# A minibinder on the strand face of YjcQ

A phenylalanine stands out from a strand of the YjcQ protein of Bacillaceae, our target. With a nearby methionine and valine it forms a small hydrophobic patch, bordered by polar residues and several lysines. Against this surface lies a helical minibinder of 79 residues.

Target sequence: MNRRKLIFSILKEVEKSEYPTFADYDISKDQYGDIIDLMISNKLVSNASVVRGGRGNKVQMIFLDKAKITLQGLDYLEENNIWLKTYRGLPEVKEWIKLVP

Starting binder: SDGAEAEADKQVFAQAIPLFDRADERGLDNEQVAAEFRRFARTLSPEDQRRLLRILESEPSEDPDIARMSPVAIRILRQ

This is the structural model for those sequences.
């Protein structure tokens, strides 16, 4: 999975006040939580969090429904503007992620 | 504000996780979980009780151990 394209897609959806799930990307909840944590740690979004627990410290809940894109998130979109031309939203995202570039 | 609401959602859910973890670790049955959760719920404001109920109802946990305990917690919070 191209993590940079995944982050791009999440940011585009959050910008539209839409909040994708791990199922939209056909990845595990733990994988999605790791991506959201990476976005939070790089300050690409605000008002998001990941809560873990249980025996394997697995992701229990991802709070994304109040997330906002930050200035750093907008910078990320600008730095990867080549993907603006091909990104068509969630219905096509799984195939789009596989494209090069 | 959306930031305050997001933080409150995170905080109340995160407080419940250790209770569920302990209950699972100890093999508590549903009655025992209900007793522990009722004790925990009394420490929450009415607003936070409603908040936790909304969170638990919105998405079932994919963790089988926590998924078993969610319906018990929901039942207590609805009282």
């Amino acid at each position: 999975m191209n993590r940079r394209k995944l982050i791009f897609s999440i940011l585009k959806e959050v910008e539209k006040s839409e909040y994708p799930t791990f199922a939209d990307y056909d990845i595990s909840k733990d994988q999605y939580g790791d991506i959201i944590d990476l976005m939070i740690s790089n300050k690409l979004v605000s008002n998001a969090s990941v809560v873990r627990g249980g025996r394997g410290n697995k992701v229990q809940m991802i709070f994304l429904d109040k997330a906002k894109i930050t200035l750093q998130g907008l910078d990320y979109l600008e730095e990867n503007n080549i993907w603006l031309k091909t990104y068509r939203g969630l219905p096509e995202v799984k195939e789009w992620i596989k494209l090069v570039p | 504000s959306d930031g305050a609401e997001a933080e409150a959602d995170k905080q109340v859910f995160a407080q419940a996780i250790p209770l569920f973890d302990r209950a699972d670790e100890r093999g508590l049955d549903n009655e025992q979980v209900a007793a522990e959760f009722r004790r925990f719920a009394r420490t929450l404001s009415p607003e936070d009780q409603r908040r936790l109920l909304r969170i638990l109802e919105s998405e079932p946990s994919e963790d089988p151990d926590i998924a078993r305990m969610s319906p018990v917690a929901i039942r207590i919070l609805r009282q």

All structures here are computed rather than measured, as is every verdict on whether a change helps, harms or preserves binding.

From helix 1, binder Phe13 rests against target Val51, Gln60, Met61 and Phe63, while binder Ile55 reaches Phe63 from helix 3. Around them, binder Asp2, Asp9 and Glu59 pair with target Lys68, Lys66 and Lys29, respectively. Each mutant is made from the running best, initially this design.

## Helix 3 and the start of helix 1

Incorporating Leu56Met is predicted to boost affinity, and this mutant becomes the running best. Neither side chain at this helix 3 position keeps a steady contact with the target. However, neighbouring binder Ile55 now reaches target Met61, while binder Ile66 leaves target Gln60. The flexible methionine may act indirectly, by adjusting how the helix sits.

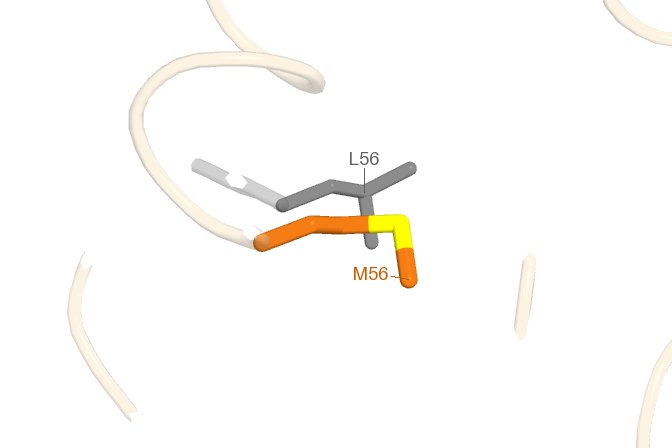
Leu56Met, with the old side chain gray and the new one orange; target residues, blue in the close-ups, are too distant to be drawn here. Dashes in these pictures mark polar contacts in a single prediction; the description keeps to bonds found in a majority of the models.

With Gly3Ala, the modelled complex stays about as strong as before, so glycine is kept. Both residues, near the start of helix 1, only graze target Asn47. Alanine generally suits a helix better, but no benefit shows, and binder Ile55 loses its contact with target Met61 at no evident cost.

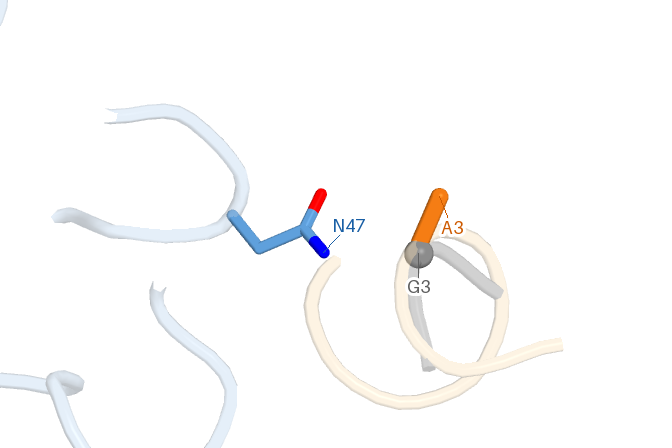
Gly3Ala beside target Asn47.

In the presence of Lys10Arg, predicted binding appears unaffected, and the change is not carried forward. Either side chain lies against target Ser49 from helix 1, so one long, positive residue seems to serve as well as the other.

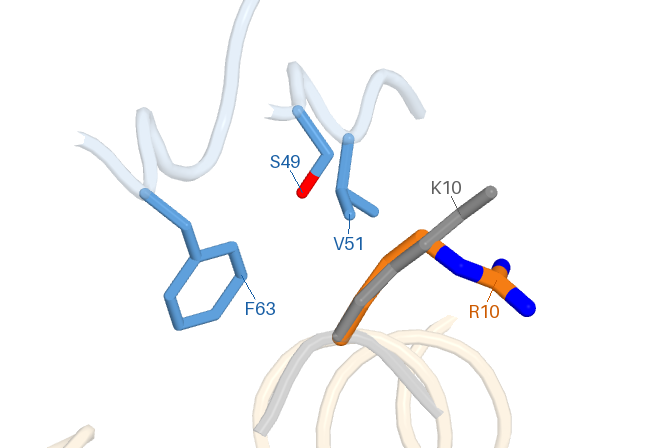
Lys10Arg with target Ser49, Val51 and Phe63.

## The loop after helix 3 and the hydrophobic patch

Ser61Asn gives a computed affinity that matches the running best, so serine stays. Both residues hydrogen-bond to target Gln60 from the binder loop, the small amide apparently standing in for the hydroxyl.

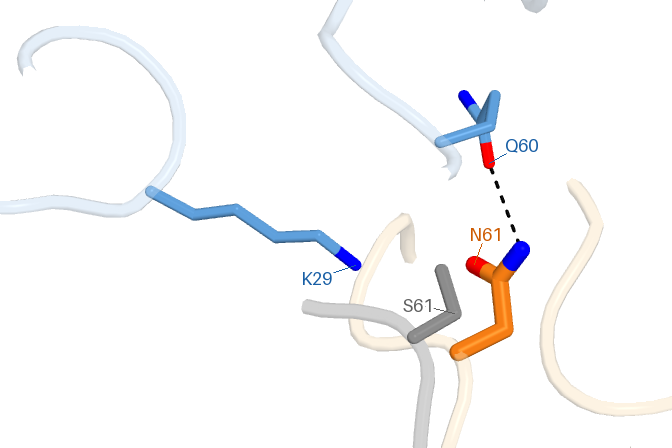
Ser61Asn with target Lys29 and Gln60.

Set against the running best, the Glu59Lys mutant is predicted to be inferior, and is dropped. The loop glutamate forms a salt bridge with target Lys29, whereas lysine only leans on target Met61. Binder Ile55 also loses touch with Met61. The likely cost is the charge reversal, which removes an ion pair and brings a positive group to a lysine-rich surface.

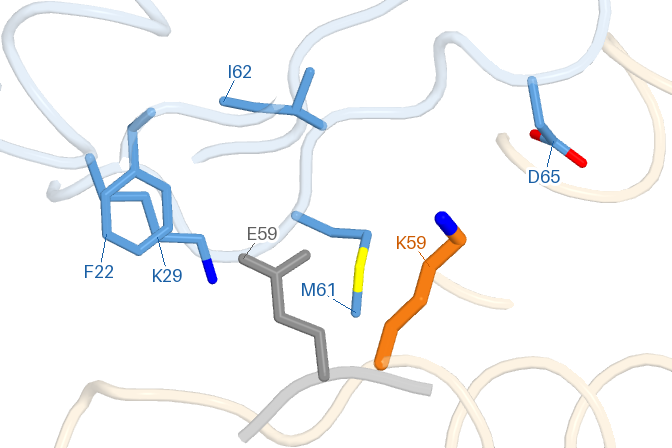
Glu59Lys with target residues including Phe22, Lys29 and Met61.

When the binder is altered by Phe13Leu, its modelled grip loosens greatly, and phenylalanine is retained. The ring spans target Val51, Gln60, Met61 and Phe63; with leucine, the binder can no longer be placed reliably. Leucine is hydrophobic too, so I infer that the patch needs the breadth and flat face of the ring.

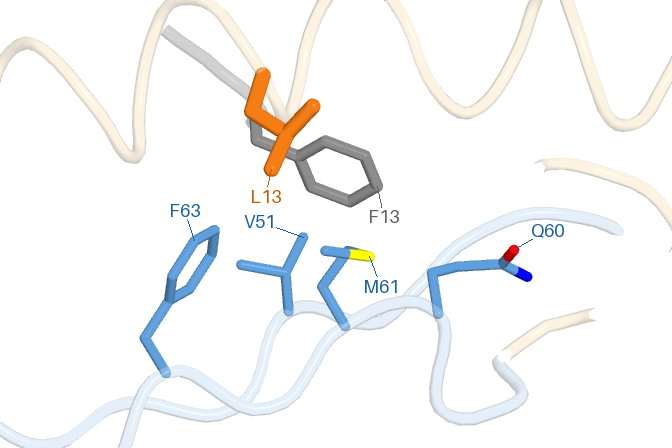
Phe13Leu with target Val51, Gln60, Met61 and Phe63.

Introducing Ser61His is expected to reduce affinity, so it is set aside. The loop's hydrogen bond from this position to target Gln60 disappears, and histidine merely brushes target Met61. Serine and asparagine both make that bond and fare alike, which suggests the bulkier ring cannot bring a polar atom to the same spot.

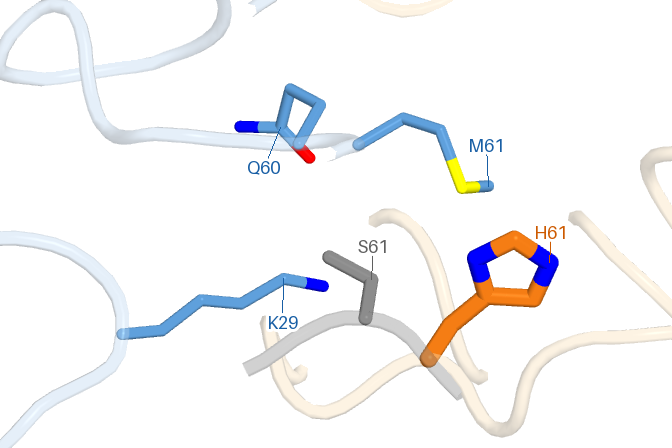
Ser61His with target Lys29, Gln60 and Met61.

## The flanks near target Lys66 and Lys29

Owing to Ala6Gln, the predicted complex weakens sharply, and alanine stays. Its methyl group, on helix 1, nestles against target Asn47 and Lys66. The mutant yields no trustworthy arrangement to inspect, but glutamine is plausibly too large for a place where the helix approaches so closely.

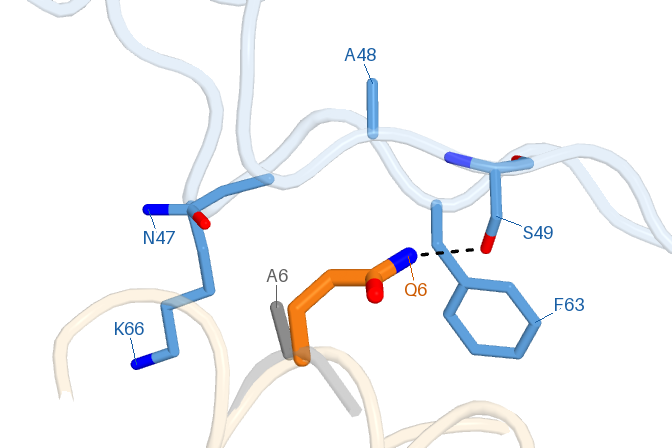
Ala6Gln with target residues including Asn47, Phe63 and Lys66.

With Glu59Phe in place, computed binding appears greatly diminished, and the mutant is discarded. The ring settles on target Met61, but the salt bridge to target Lys29 is gone. Contacts also shift elsewhere: binder Ile17 and Glu62 pick up target Gly53 and Ala23, respectively, and binder Asp21 trades its hydrogen bond to the backbone of target Gly54 for simple packing. Binder Asp2 stops resting on target Lys68, and a salt bridge in the running best between binder Asp24 and target Arg55 breaks.

Both replacements of Glu59 remove the acid and both suffer, pointing to the charge pair. The wider rearrangement may explain why phenylalanine costs more.

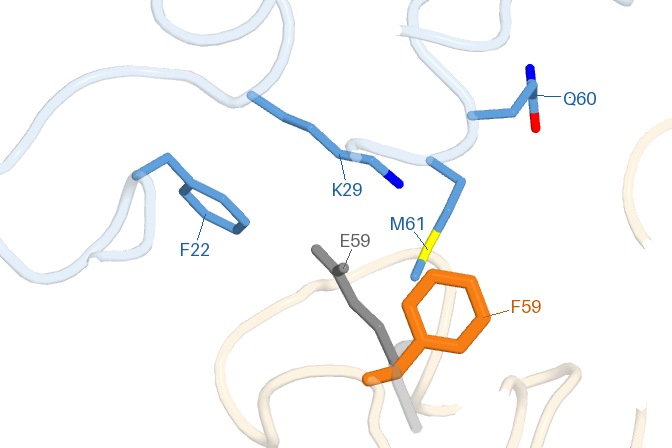
Glu59Phe with target Phe22, Lys29, Gln60 and Met61.

Glu5Asn leaves predicted affinity far below the running best and is not kept. The helix 1 glutamate lies along target Lys66, while the mutant's placement is uncertain. Asparagine is shorter, uncharged and a poorer helix former. Any of these could matter, though the one contact does not explain so large a loss.

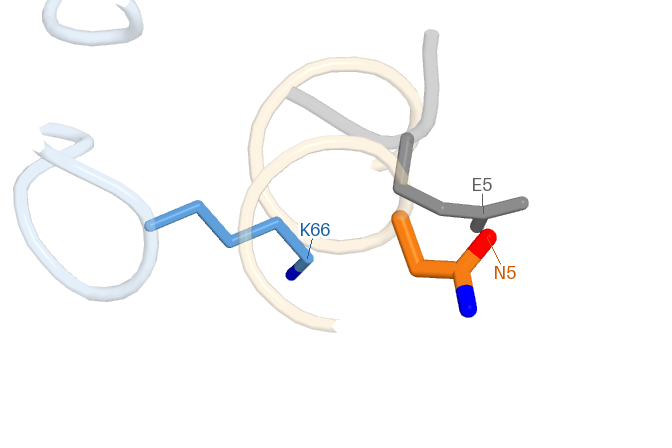
Glu5Asn, laid onto the earlier design's pose, beside target Lys66.

Compared with the running best, the Gly3Ser mutant is indistinguishable in modelled binding, so glycine remains. Serine also just skims target Asn47, and its hydroxyl seems to find no useful partner.

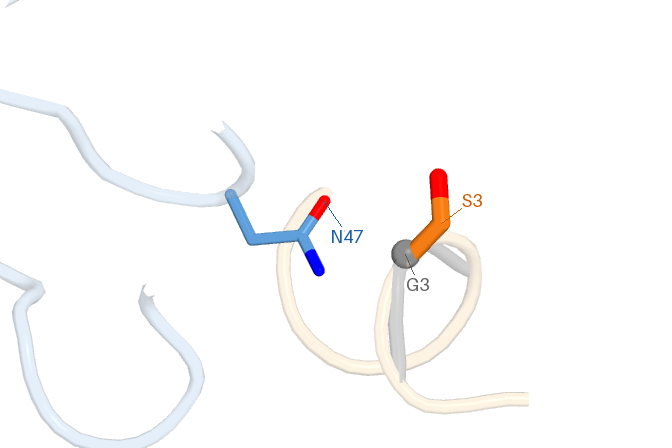
Gly3Ser beside target Asn47.

## The acidic loop and the surrounding helices

Altering the binder by Glu62Asp tightens its predicted grip, making this the new running best. Before the change, the loop glutamate has only glancing contact with target Phe22 and Lys29. Aspartate forms a salt bridge with Lys29, and adjacent binder Asp63 gains another with target Lys58. The charge is unchanged, so the benefit probably lies in geometry: a side chain one methylene shorter seems to present its carboxylate better.

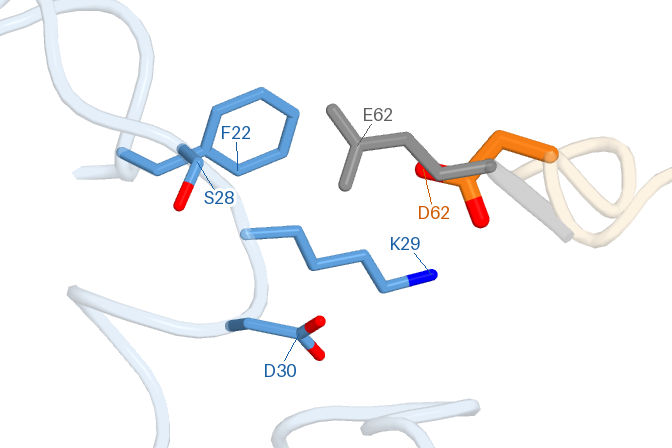
Glu62Asp with target Phe22, Ser28, Lys29 and Asp30.

Incorporating Pro71Ala is computed to lower affinity, and proline is kept. Neither residue engages the target steadily from helix 4, yet the loop responds. Binder Asp63 loses its bonds to target Lys58 and Gln60, and binder Asp65 comes away from target Arg55, although binder Ser61 recovers a hydrogen bond to Gln60. Proline's rigidity may help position the preceding loop.

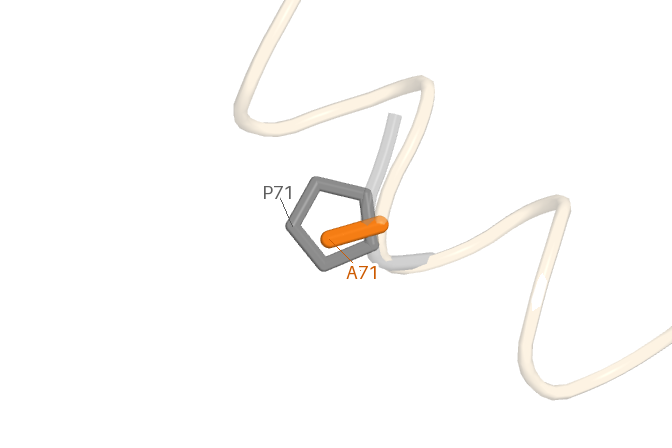
Pro71Ala, with no target residue near enough to be drawn.

Owing to Ile55Phe, the modelled complex becomes much weaker, so isoleucine stays. It fits against target Met61 and Phe63 from helix 3, whereas the mutant has no dependable binding position. I suspect the larger, rigid ring crowds a patch it must share with binder Phe13.

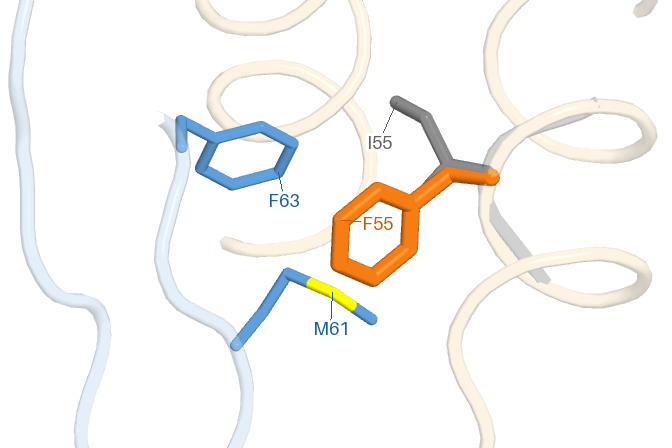
Ile55Phe, laid onto the earlier design's pose, with target Met61 and Phe63.

In the presence of Gly3Ala, now on the background carrying Asp62, predicted binding again appears unaffected, and the change is left out. Contact with target Asn47 remains marginal. Binder Arg54 is no longer close to the like charge of target Lys66, but that brings no evident gain.

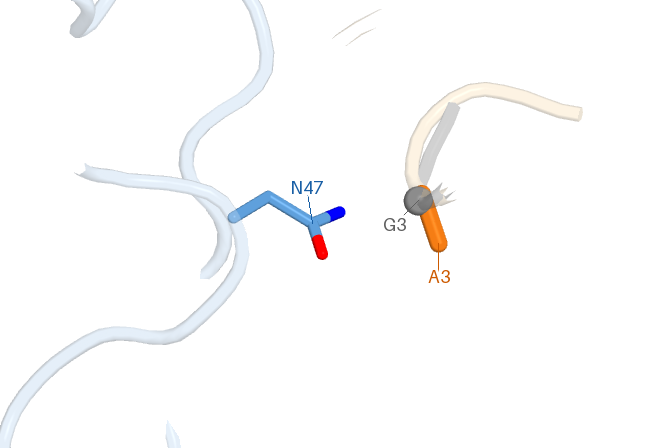
Gly3Ala next to target Asn47.

Asp63Asn decreases computed affinity relative to the running best and is not adopted. Aspartate lies against target Lys58, forms a salt bridge with it and hydrogen-bonds to target Gln60. Asparagine keeps only the hydrogen bond. As the two are nearly the same size, the negative charge is probably what counts.

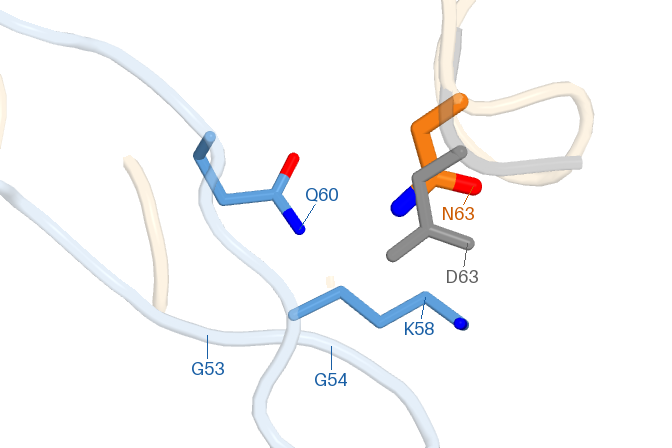
Asp63Asn with target Gly53, Gly54, Lys58 and Gln60.

## The whole interface

The best design overall is Leu56Met/Glu62Asp. It is predicted to bind far better than the start, and its interface is modelled with confidence.

Final binder: SDGAEAEADKQVFAQAIPLFDRADERGLDNEQVAAEFRRFARTLSPEDQRRLLRIMESEPSDDPDIARMSPVAIRILRQ

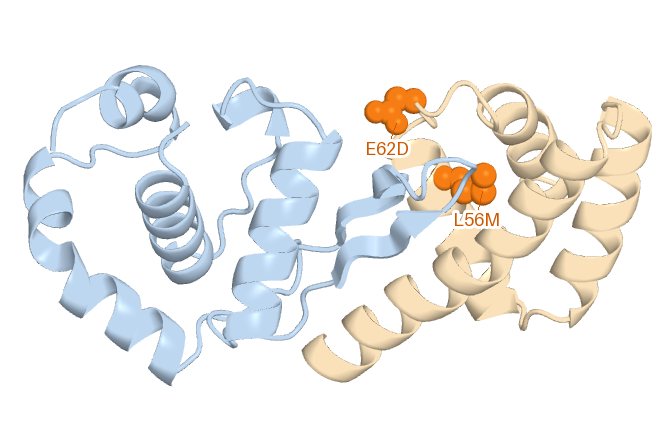
The final complex, with the target pale blue, the binder pale orange and the side chains changed by Leu56Met/Glu62Asp as orange spheres.

The predictions favor a closely fitted hydrophobic centre: a broad aromatic ring at binder position 13, isoleucine at 55 against target Met61 and Phe63, and a small alanine at 6. Around it, they favor acids facing the target's basic rim. Binder Glu59 and Asp62 pair with target Lys29, Asp63 pairs with target Lys58, and Glu5 lies along target Lys66. Binder Asp2, Asp9 and Asp24 also form salt bridges, though no mutant tests them directly.

Behind the interface, the predictions prefer binder Met56 and Pro71, probably as structural support. Position 61 suits a small hydrogen-bonding residue, position 10 takes lysine or arginine, and position 3 accepts glycine, alanine or serine. They advise against shrinking Phe13 to leucine, adding bulk at 6 or 55, placing histidine at 61, and removing the acids at 5, 59 or 63.